Student: What is the target?

Tutor: A glutaredoxin from Myxococcota, possibly just one domain of the protein. The binder is an antibody Fv.

Student: Here are the sequences. The target: MKLALYKYDTCGYCARVLRTIRSMGLEDRIELRDVLRDPARREELFEARGRGTVPVLRIEDDAGAVRWMGESRDIVTWLETTFG

The starting Fv: VH: EVQLVQSGAEVKKPGESLKISCQAFGYTFTDYRIEWIRQMPGQGLEWIGLIRTWKGKINYNENFKGQATLSADKSSSTAYLQWSSLKASDTAMYFCARLGLETGGPGAFAYWGQGTMVTVSS VL: DVVMTQTPLSLPVTPGEPASISCTSGQSLVRSDGNNYLHWYLQKPGQSPKLLIYKASNRASGVPDRFSGSGSGTDFTLKISRVEAEDVGVYFCSQQVKPPYTFGQGTKLEIK

Predicted starting complex, target first:
Amino acid sequence: MKLALYKYDTCGYCARVLRTIRSMGLEDRIELRDVLRDPARREELFEARGRGTVPVLRIEDDAGAVRWMGESRDIVTWLETTFG
Amino acid sequence: EVQLVQSGAEVKKPGESLKISCQAFGYTFTDYRIEWIRQMPGQGLEWIGLIRTWKGKINYNENFKGQATLSADKSSSTAYLQWSSLKASDTAMYFCARLGLETGGPGAFAYWGQGTMVTVSS
Amino acid sequence: DVVMTQTPLSLPVTPGEPASISCTSGQSLVRSDGNNYLHWYLQKPGQSPKLLIYKASNRASGVPDRFSGSGSGTDFTLKISRVEAEDVGVYFCSQQVKPPYTFGQGTKLEIK
Repeated sequence: MKLALYKYDTCGYCARVLRTIRSMGLEDRIELRDVLRDPARREELFEARGRGTVPVLRIEDDAGAVRWMGESRDIVTWLETTFG
Repeated sequence: EVQLVQSGAEVKKPGESLKISCQAFGYTFTDYRIEWIRQMPGQGLEWIGLIRTWKGKINYNENFKGQATLSADKSSSTAYLQWSSLKASDTAMYFCARLGLETGGPGAFAYWGQGTMVTVSS
Repeated sequence: DVVMTQTPLSLPVTPGEPASISCTSGQSLVRSDGNNYLHWYLQKPGQSPKLLIYKASNRASGVPDRFSGSGSGTDFTLKISRVEAEDVGVYFCSQQVKPPYTFGQGTKLEIK
């Protein structure tokens, strides 16, 4: 699977997800995509979801199917369920 | 397609040790933890523990701590369950399992090995 | 440990009739995402368990629509609208909220 987190540095909800990633030792498994530093990443997010709200976890399975998960609570629960 | 293939049935005597394998196919082994569940004859299912294949960190069911040892070999995509000093009460079917992700039942044991029957008799 | 209680433990059913299995947990199975982490498995004779229903109400891939799950919190139900001969086996509910992950005792469904 391939995982990417869409975020920006001053986002409080993103910080919650990032703390969970760090506490679980997942830094090497999740690509960080900064939507303020890289406009292409913001464009990707808008194209996929119809809005630029972060955090969003992009989940690509081994068959290439992609899920775009918003809401920091949902992302944290997913990380804990999948890797906890 | 995702498959978990376990080693064959074993007949053991009390006090002997056990090592059973679970080889993963059809996915990236180090992306998913491997769960172990046992079923004593005619009885329900007991969760033994899990191993995080990417870092080797393990959670054990407290009832099996000190008896069960989980390990994983990244190079062969194989998880192992070891059991020290078997008792007759350890006679069971032993399963490995993996969580589903998307269409395969996310958050549940969507994939199961075929099971390994272990018979411990004096 | 989260205790999972199934009723009935034995369920003889005439083919074509409905069946219903209850699962009760000792604690709420709702996680912070609002989902119930309660799953149903079927173990047919001589086989490994197979996932039927995940997160209380979602059918796993390839599971016929005669199977449905419902409930929330601590009380859950699996229903089979019309039992077929291939549905024979032991049904387990399971929680995946808190380790150790635990299973109900099983409900043996038999054709009568």

Where does it sit?

Tutor: Against the target's last helix, both chain ends (Met1 and Gly84), the region around Arg29 and nearby strands. Numbering is sequential along each chain; binder residues are marked VH or VL, and the rest are the target's. All structures and binding effects here are predictions from modelled interfaces, not measurements. Each trial is compared with the reference, the best design so far.

Student: What does VL Pro99Lys do?

Tutor: This CDR-L3 proline has no consistent contact with the target. With lysine, predicted binding is stronger, and the variant becomes the reference. The new side chain only grazes Gly84, though its positive charge may suit the carboxylate ending the modelled chain.

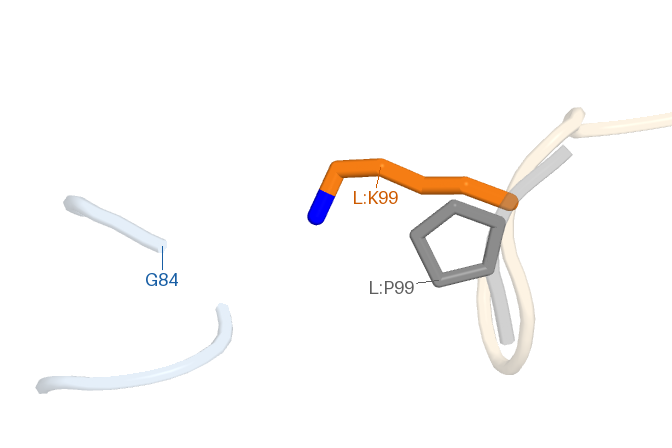
VL Pro99Lys near Gly84, with the old side chain gray, the new one orange and target residues blue. Dashes in these pictures mark polar contacts in a single prediction; the text goes by what most predictions agree on, which may be fewer bonds.

Student: And VL Ser32Asn with VL Asp33Ser, in CDR-L1?

Tutor: VL Ser32 lies against Arg73 and hydrogen-bonds to Thr77, while VL Asp33 rests on Asp74 and Thr77. The variant is a poorer predicted binder and is dropped. VL Ser33 keeps that packing, but VL Asn32 only brushes Arg16, Arg73 and Thr77. The lost hydrogen bond may contribute, though neither substitution is tested alone.

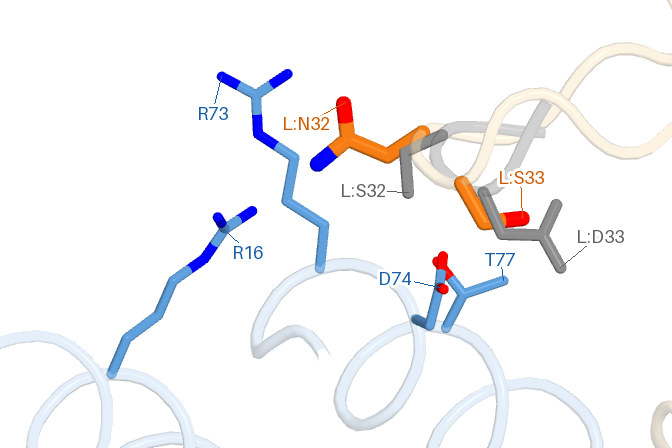
VL Ser32Asn and VL Asp33Ser with Arg16, Arg73, Asp74 and Thr77.

Student: What about VH Thr30Gln with VH Trp54Gln?

Tutor: VH Thr30 in CDR-H1 makes a backbone hydrogen bond to Arg29, and VH Trp54 in CDR-H2 leans on Arg29 and Phe83. The pair is less likely to bind, by the model, so the reference stays. VH Gln30 loses its bond; VH Gln54 hydrogen-bonds to Arg29 but leaves Phe83. Other contacts shift too. The new polar contacts may not make up for a broad aromatic face.

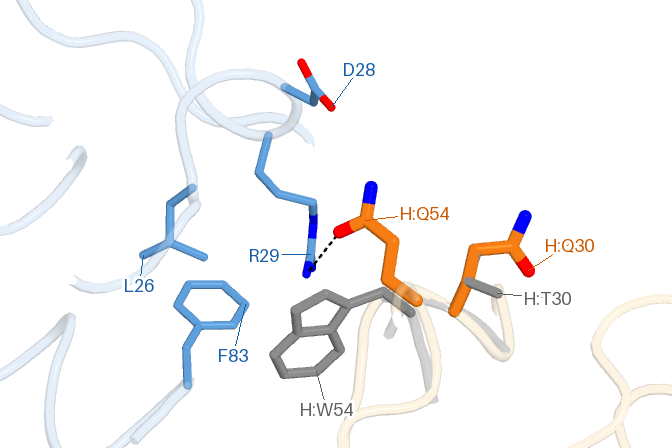
VH Thr30Gln and VH Trp54Gln with Leu26, Asp28, Arg29 and Phe83.

Student: How does VL Arg31Ser fare?

Tutor: This CDR-L1 arginine lies against Thr77 and Thr81 on the last helix. Predicted binding is weaker, and the arginine stays. Serine makes no lasting contact, probably because it is too short, and VL Asp33 comes away from Asp74.

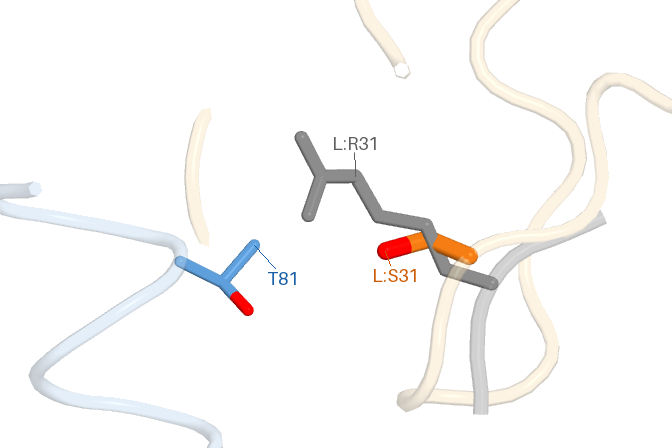
VL Arg31Ser near Thr81, with the old binder laid onto the new pose.

Student: And VH Trp54Leu on its own?

Tutor: This replaces the ring system that covers Arg29 and Phe83. The variant is far less likely to bind, by the model, and is discarded. It cannot be placed reliably on the target, so there are no new contacts to read. Hydrophobicity alone seems insufficient, perhaps because leucine has no flat ring to lay against an arginine.

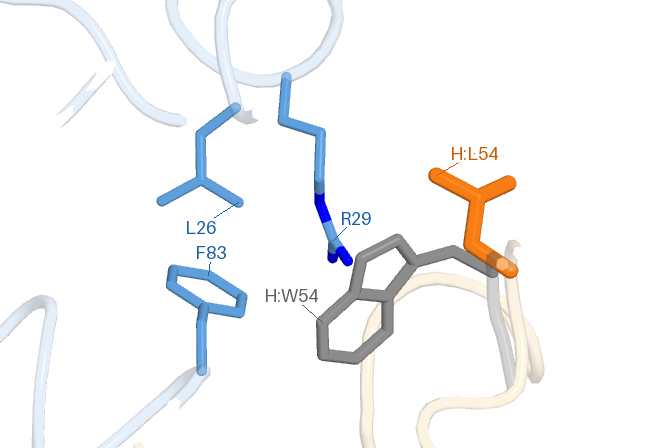
VH Trp54Leu laid onto the earlier design's pose, with Leu26, Arg29 and Phe83.

Student: What happens with VH Tyr32Leu?

Tutor: The CDR-H1 tyrosine rests on Met1. Leucine gives a better predicted binder, which becomes the reference. It touches Met1, Arg29 and Thr82 only lightly. VH Thr28 gains a backbone hydrogen bond to Asp62, but VH Leu101 leaves Asp61 and VL Asp33 nears the like-charged Asp74. These mixed changes don't clearly explain the gain.

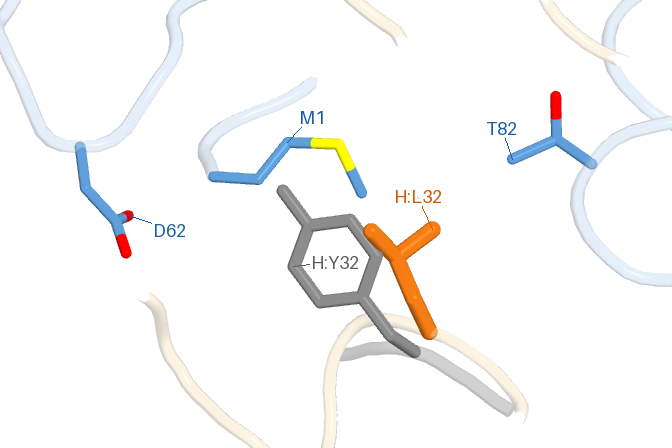
VH Tyr32Leu with Met1, Asp62 and Thr82.

Student: What about VH Leu101Arg, in CDR-H3?

Tutor: In the reference, this leucine just skims Met1, Arg67, Trp78 and Thr82. Predicted binding is much weaker with arginine, so leucine stays. The arginine brushes Met1 and Asp61 without forming a salt bridge. A charge may be costly beside the nonpolar Met1 and Trp78, although such light contacts hardly explain so large a loss.

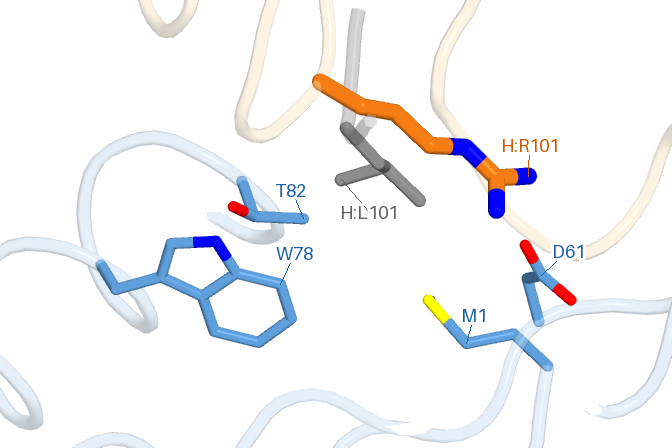
VH Leu101Arg with Met1, Asp61, Trp78 and Thr82.

Student: And VH Arg33Gln?

Tutor: This CDR-H1 arginine hydrogen-bonds to the backbone of Thr81, Thr82 and Gly84. The glutamine variant is a far poorer predicted binder and is set aside. It only grazes Thr82, Phe83 and Gly84, while VL Lys99 picks up a bond to the Gly84 backbone. A helix's C-terminal end exposes carbonyl oxygens, which probably suit a long, positive donor better than a neutral amide.

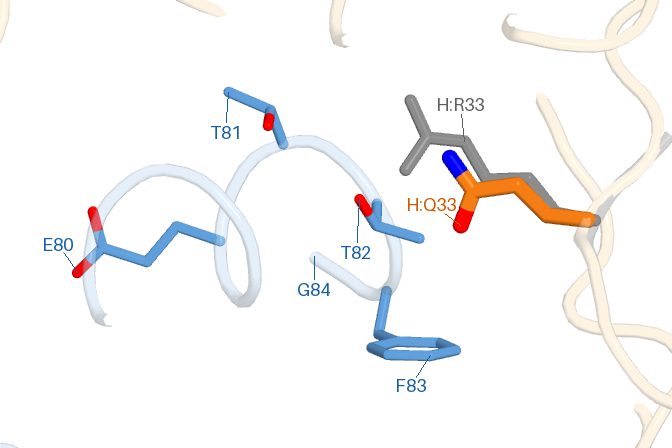
VH Arg33Gln with Glu80, Thr81, Thr82, Phe83 and Gly84.

Student: How about VH Trp54Tyr with VL Tyr37Phe?

Tutor: The tryptophan sits on Arg29 and Phe83, and the CDR-L1 tyrosine on Thr77 and Thr81. Predicted binding is about the same, and the reference stands. VH Tyr54 stays against Arg29 and trades Phe83 for packing and a hydrogen bond with Asp28. VL Phe37 keeps both threonines. This suggests that the rings matter more than their exact identity.

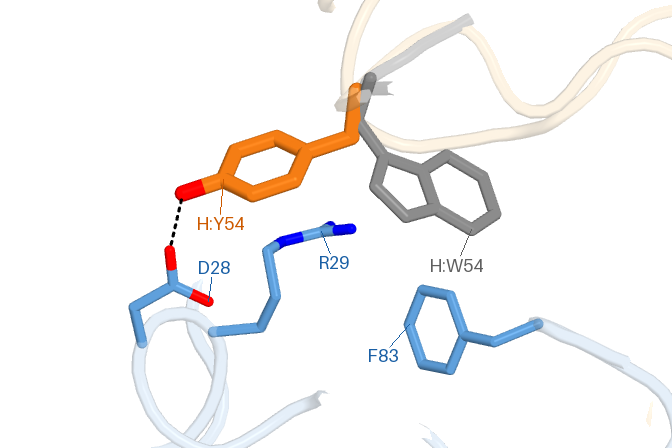
VH Trp54Tyr with Asp28, Arg29 and Phe83.

Student: What do VH Glu102Leu and VH Phe109Leu do together?

Tutor: Neither CDR-H3 residue holds a stable target contact in the reference. The variant is more likely to bind, by the model, and takes over as the reference. VH Leu102 settles against Ile59, Asp61, Ala65, Val66 and Arg67, while VH Leu109 stays out of contact. VH Thr30 regains its backbone bond to Arg29, VH Leu99 meets Thr82, and VH Leu101 returns to Asp61. Covering that partly nonpolar strand surface plausibly helps, but an indirect effect of VH Leu109 cannot be excluded.

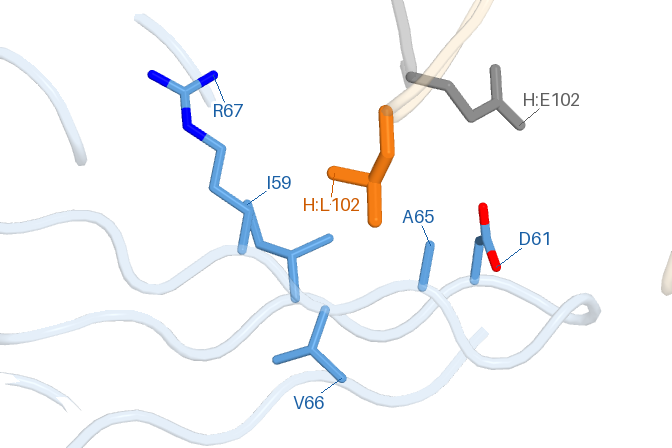
VH Glu102Leu with Ile59, Asp61, Ala65, Val66 and Arg67.

Student: And VH Leu99Phe with VL Ser32Arg?

Tutor: The CDR-H3 leucine rests on Thr82; the serine touches Arg73 and hydrogen-bonds to Thr77. Predicted binding is far weaker, so neither substitution is kept. VH Phe99 still meets Thr82, but VL Arg32 only skims Arg73 and Thr77. Despite some new packing elsewhere, VH Thr30 loses Arg29 and VL Tyr37 loses Thr77. Repulsion from Arg73 or the phenylalanine's bulk could be responsible.

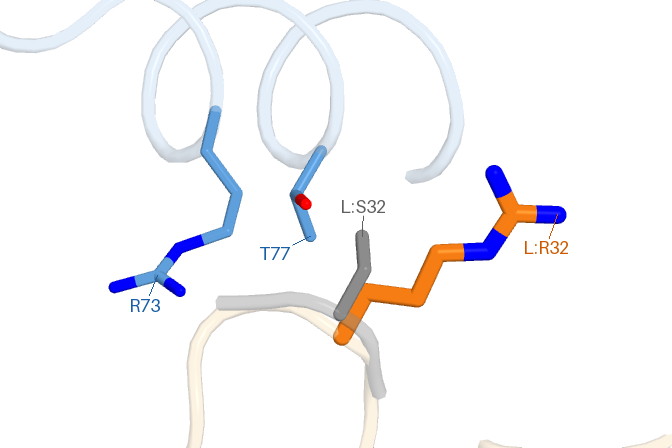
VL Ser32Arg with Arg73 and Thr77.

Student: What about VH Arg33Glu?

Tutor: The arginine still bonds to the backbone of Thr81, Thr82 and Gly84. With glutamate the design is much less likely to bind, by the model, and the reference is unchanged. Only faint contacts with Thr82, Phe83 and Gly84 remain, and VL Lys99 again bonds to Gly84. A carboxylate cannot donate hydrogen bonds to carbonyls, so the missing donor is the likely problem.

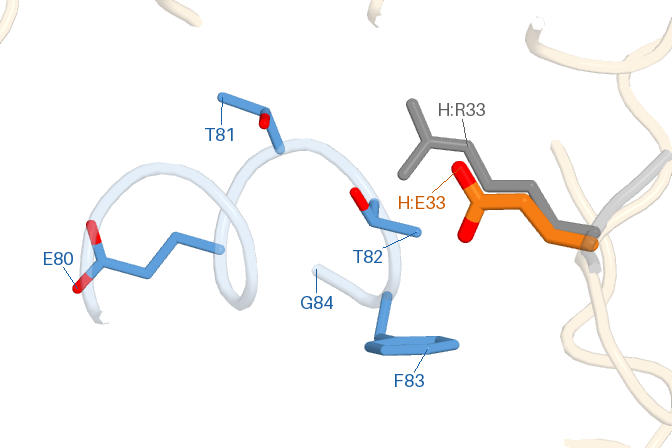
VH Arg33Glu with Glu80, Thr81, Thr82, Phe83 and Gly84.

Student: How does VH Thr28Val fare?

Tutor: This CDR-H1 threonine makes a backbone hydrogen bond to Asp62. The variant is about as good a predicted binder, and is not adopted. The similarly shaped valine merely brushes Asp62, so that bond seems to contribute little.

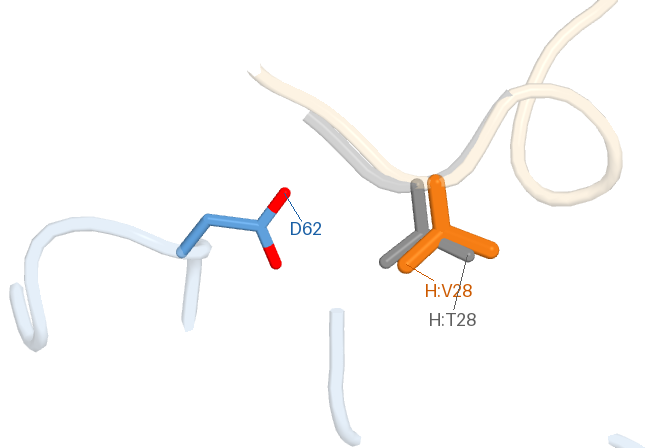
VH Thr28Val beside Asp62.

Student: And VL Arg31Phe?

Tutor: The arginine lies along Thr77 and Thr81. Phenylalanine makes a poorer predicted binder, so it is dropped. It covers both threonines, yet VL Asp33 leaves Asp74, as with serine. Bulk alone seems not to be enough; the positive charge may matter near Glu80, with which the arginine forms a salt bridge in the starting design.

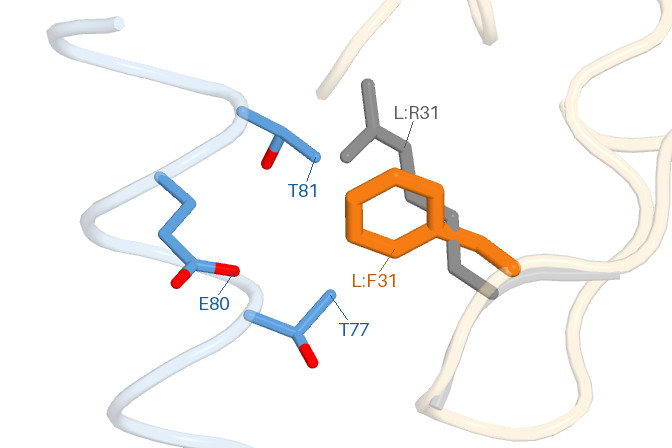
VL Arg31Phe with Thr77, Glu80 and Thr81.

Student: What about VH Leu102Phe with VL Ser32Asp?

Tutor: The leucine spans Ile59, Asp61 and Ala65 to Arg67, while the serine contacts Arg73 and Thr77. Predicted binding hardly changes, and the reference stays. VH Phe102 keeps only Ile59 and Arg67, and VH Thr30 and VH Leu101 lose contacts. VL Asp32 swaps the serine's partners for a salt bridge with Arg16, which may offset the losses.

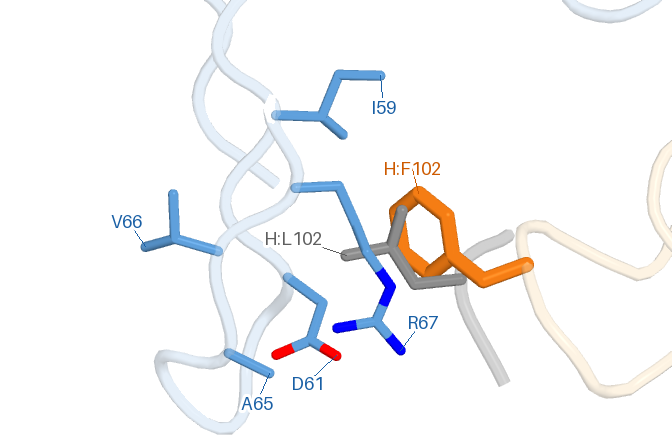
VH Leu102Phe with Ile59, Asp61, Ala65, Val66 and Arg67.

Student: And VH Arg33Lys with VH Leu99Arg?

Tutor: The arginine bonds to the backbone at the helix end, and the leucine touches Thr82. The pair is about as likely to bind, by the model, and is not carried forward. VH Lys33 keeps backbone bonds to Thr81 and Gly84 and leans on Phe83, while VH Arg99 just grazes Thr81. Lysine apparently supplies the positive donor that glutamine and glutamate cannot.

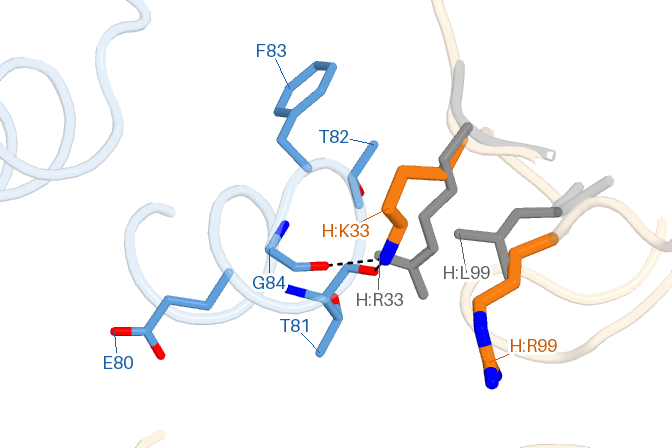
VH Arg33Lys and VH Leu99Arg with Glu80, Thr81, Thr82, Phe83 and Gly84.

Student: Which design is best overall?

Tutor: The one carrying VL Pro99Lys, VH Tyr32Leu, VH Glu102Leu and VH Phe109Leu. Its predicted binding is far stronger than the starting design's, and its interface is modelled with confidence. The sequence: VH: EVQLVQSGAEVKKPGESLKISCQAFGYTFTDLRIEWIRQMPGQGLEWIGLIRTWKGKINYNENFKGQATLSADKSSSTAYLQWSSLKASDTAMYFCARLGLLTGGPGALAYWGQGTMVTVSS VL: DVVMTQTPLSLPVTPGEPASISCTSGQSLVRSDGNNYLHWYLQKPGQSPKLLIYKASNRASGVPDRFSGSGSGTDFTLKISRVEAEDVGVYFCSQQVKKPYTFGQGTKLEIK

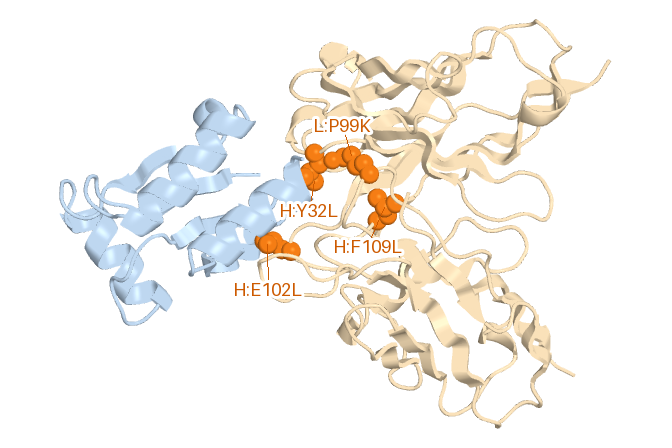
The final complex, with the target pale blue, the binder pale orange and side chains that differ from the start as orange spheres.

Student: So what does this target want from a binder?

Tutor: The predictions favor a long, positive hydrogen-bond donor at VH 33, facing the backbone from Thr81 to Gly84, with lysine at VL 99 nearby. They favor an aromatic ring at VH 54 against Arg29, and leucine at VH 32 and VH 101 near Met1. A hydrophobic residue at VH 102 appears to suit the strands around Ile59, though that leucine's gain comes paired with VH Leu109. Along Thr77 and Thr81, they favor arginine at VL 31 and accept either ring tried at VL 37.

They argue against a neutral or acidic residue at VH 33, a nonaromatic one at VH 54, arginine at VH 101, and serine or phenylalanine at VL 31. Less certainly, since the evidence comes from paired substitutions, VL 32 is best kept as serine or aspartate, with no positive charge facing Arg73.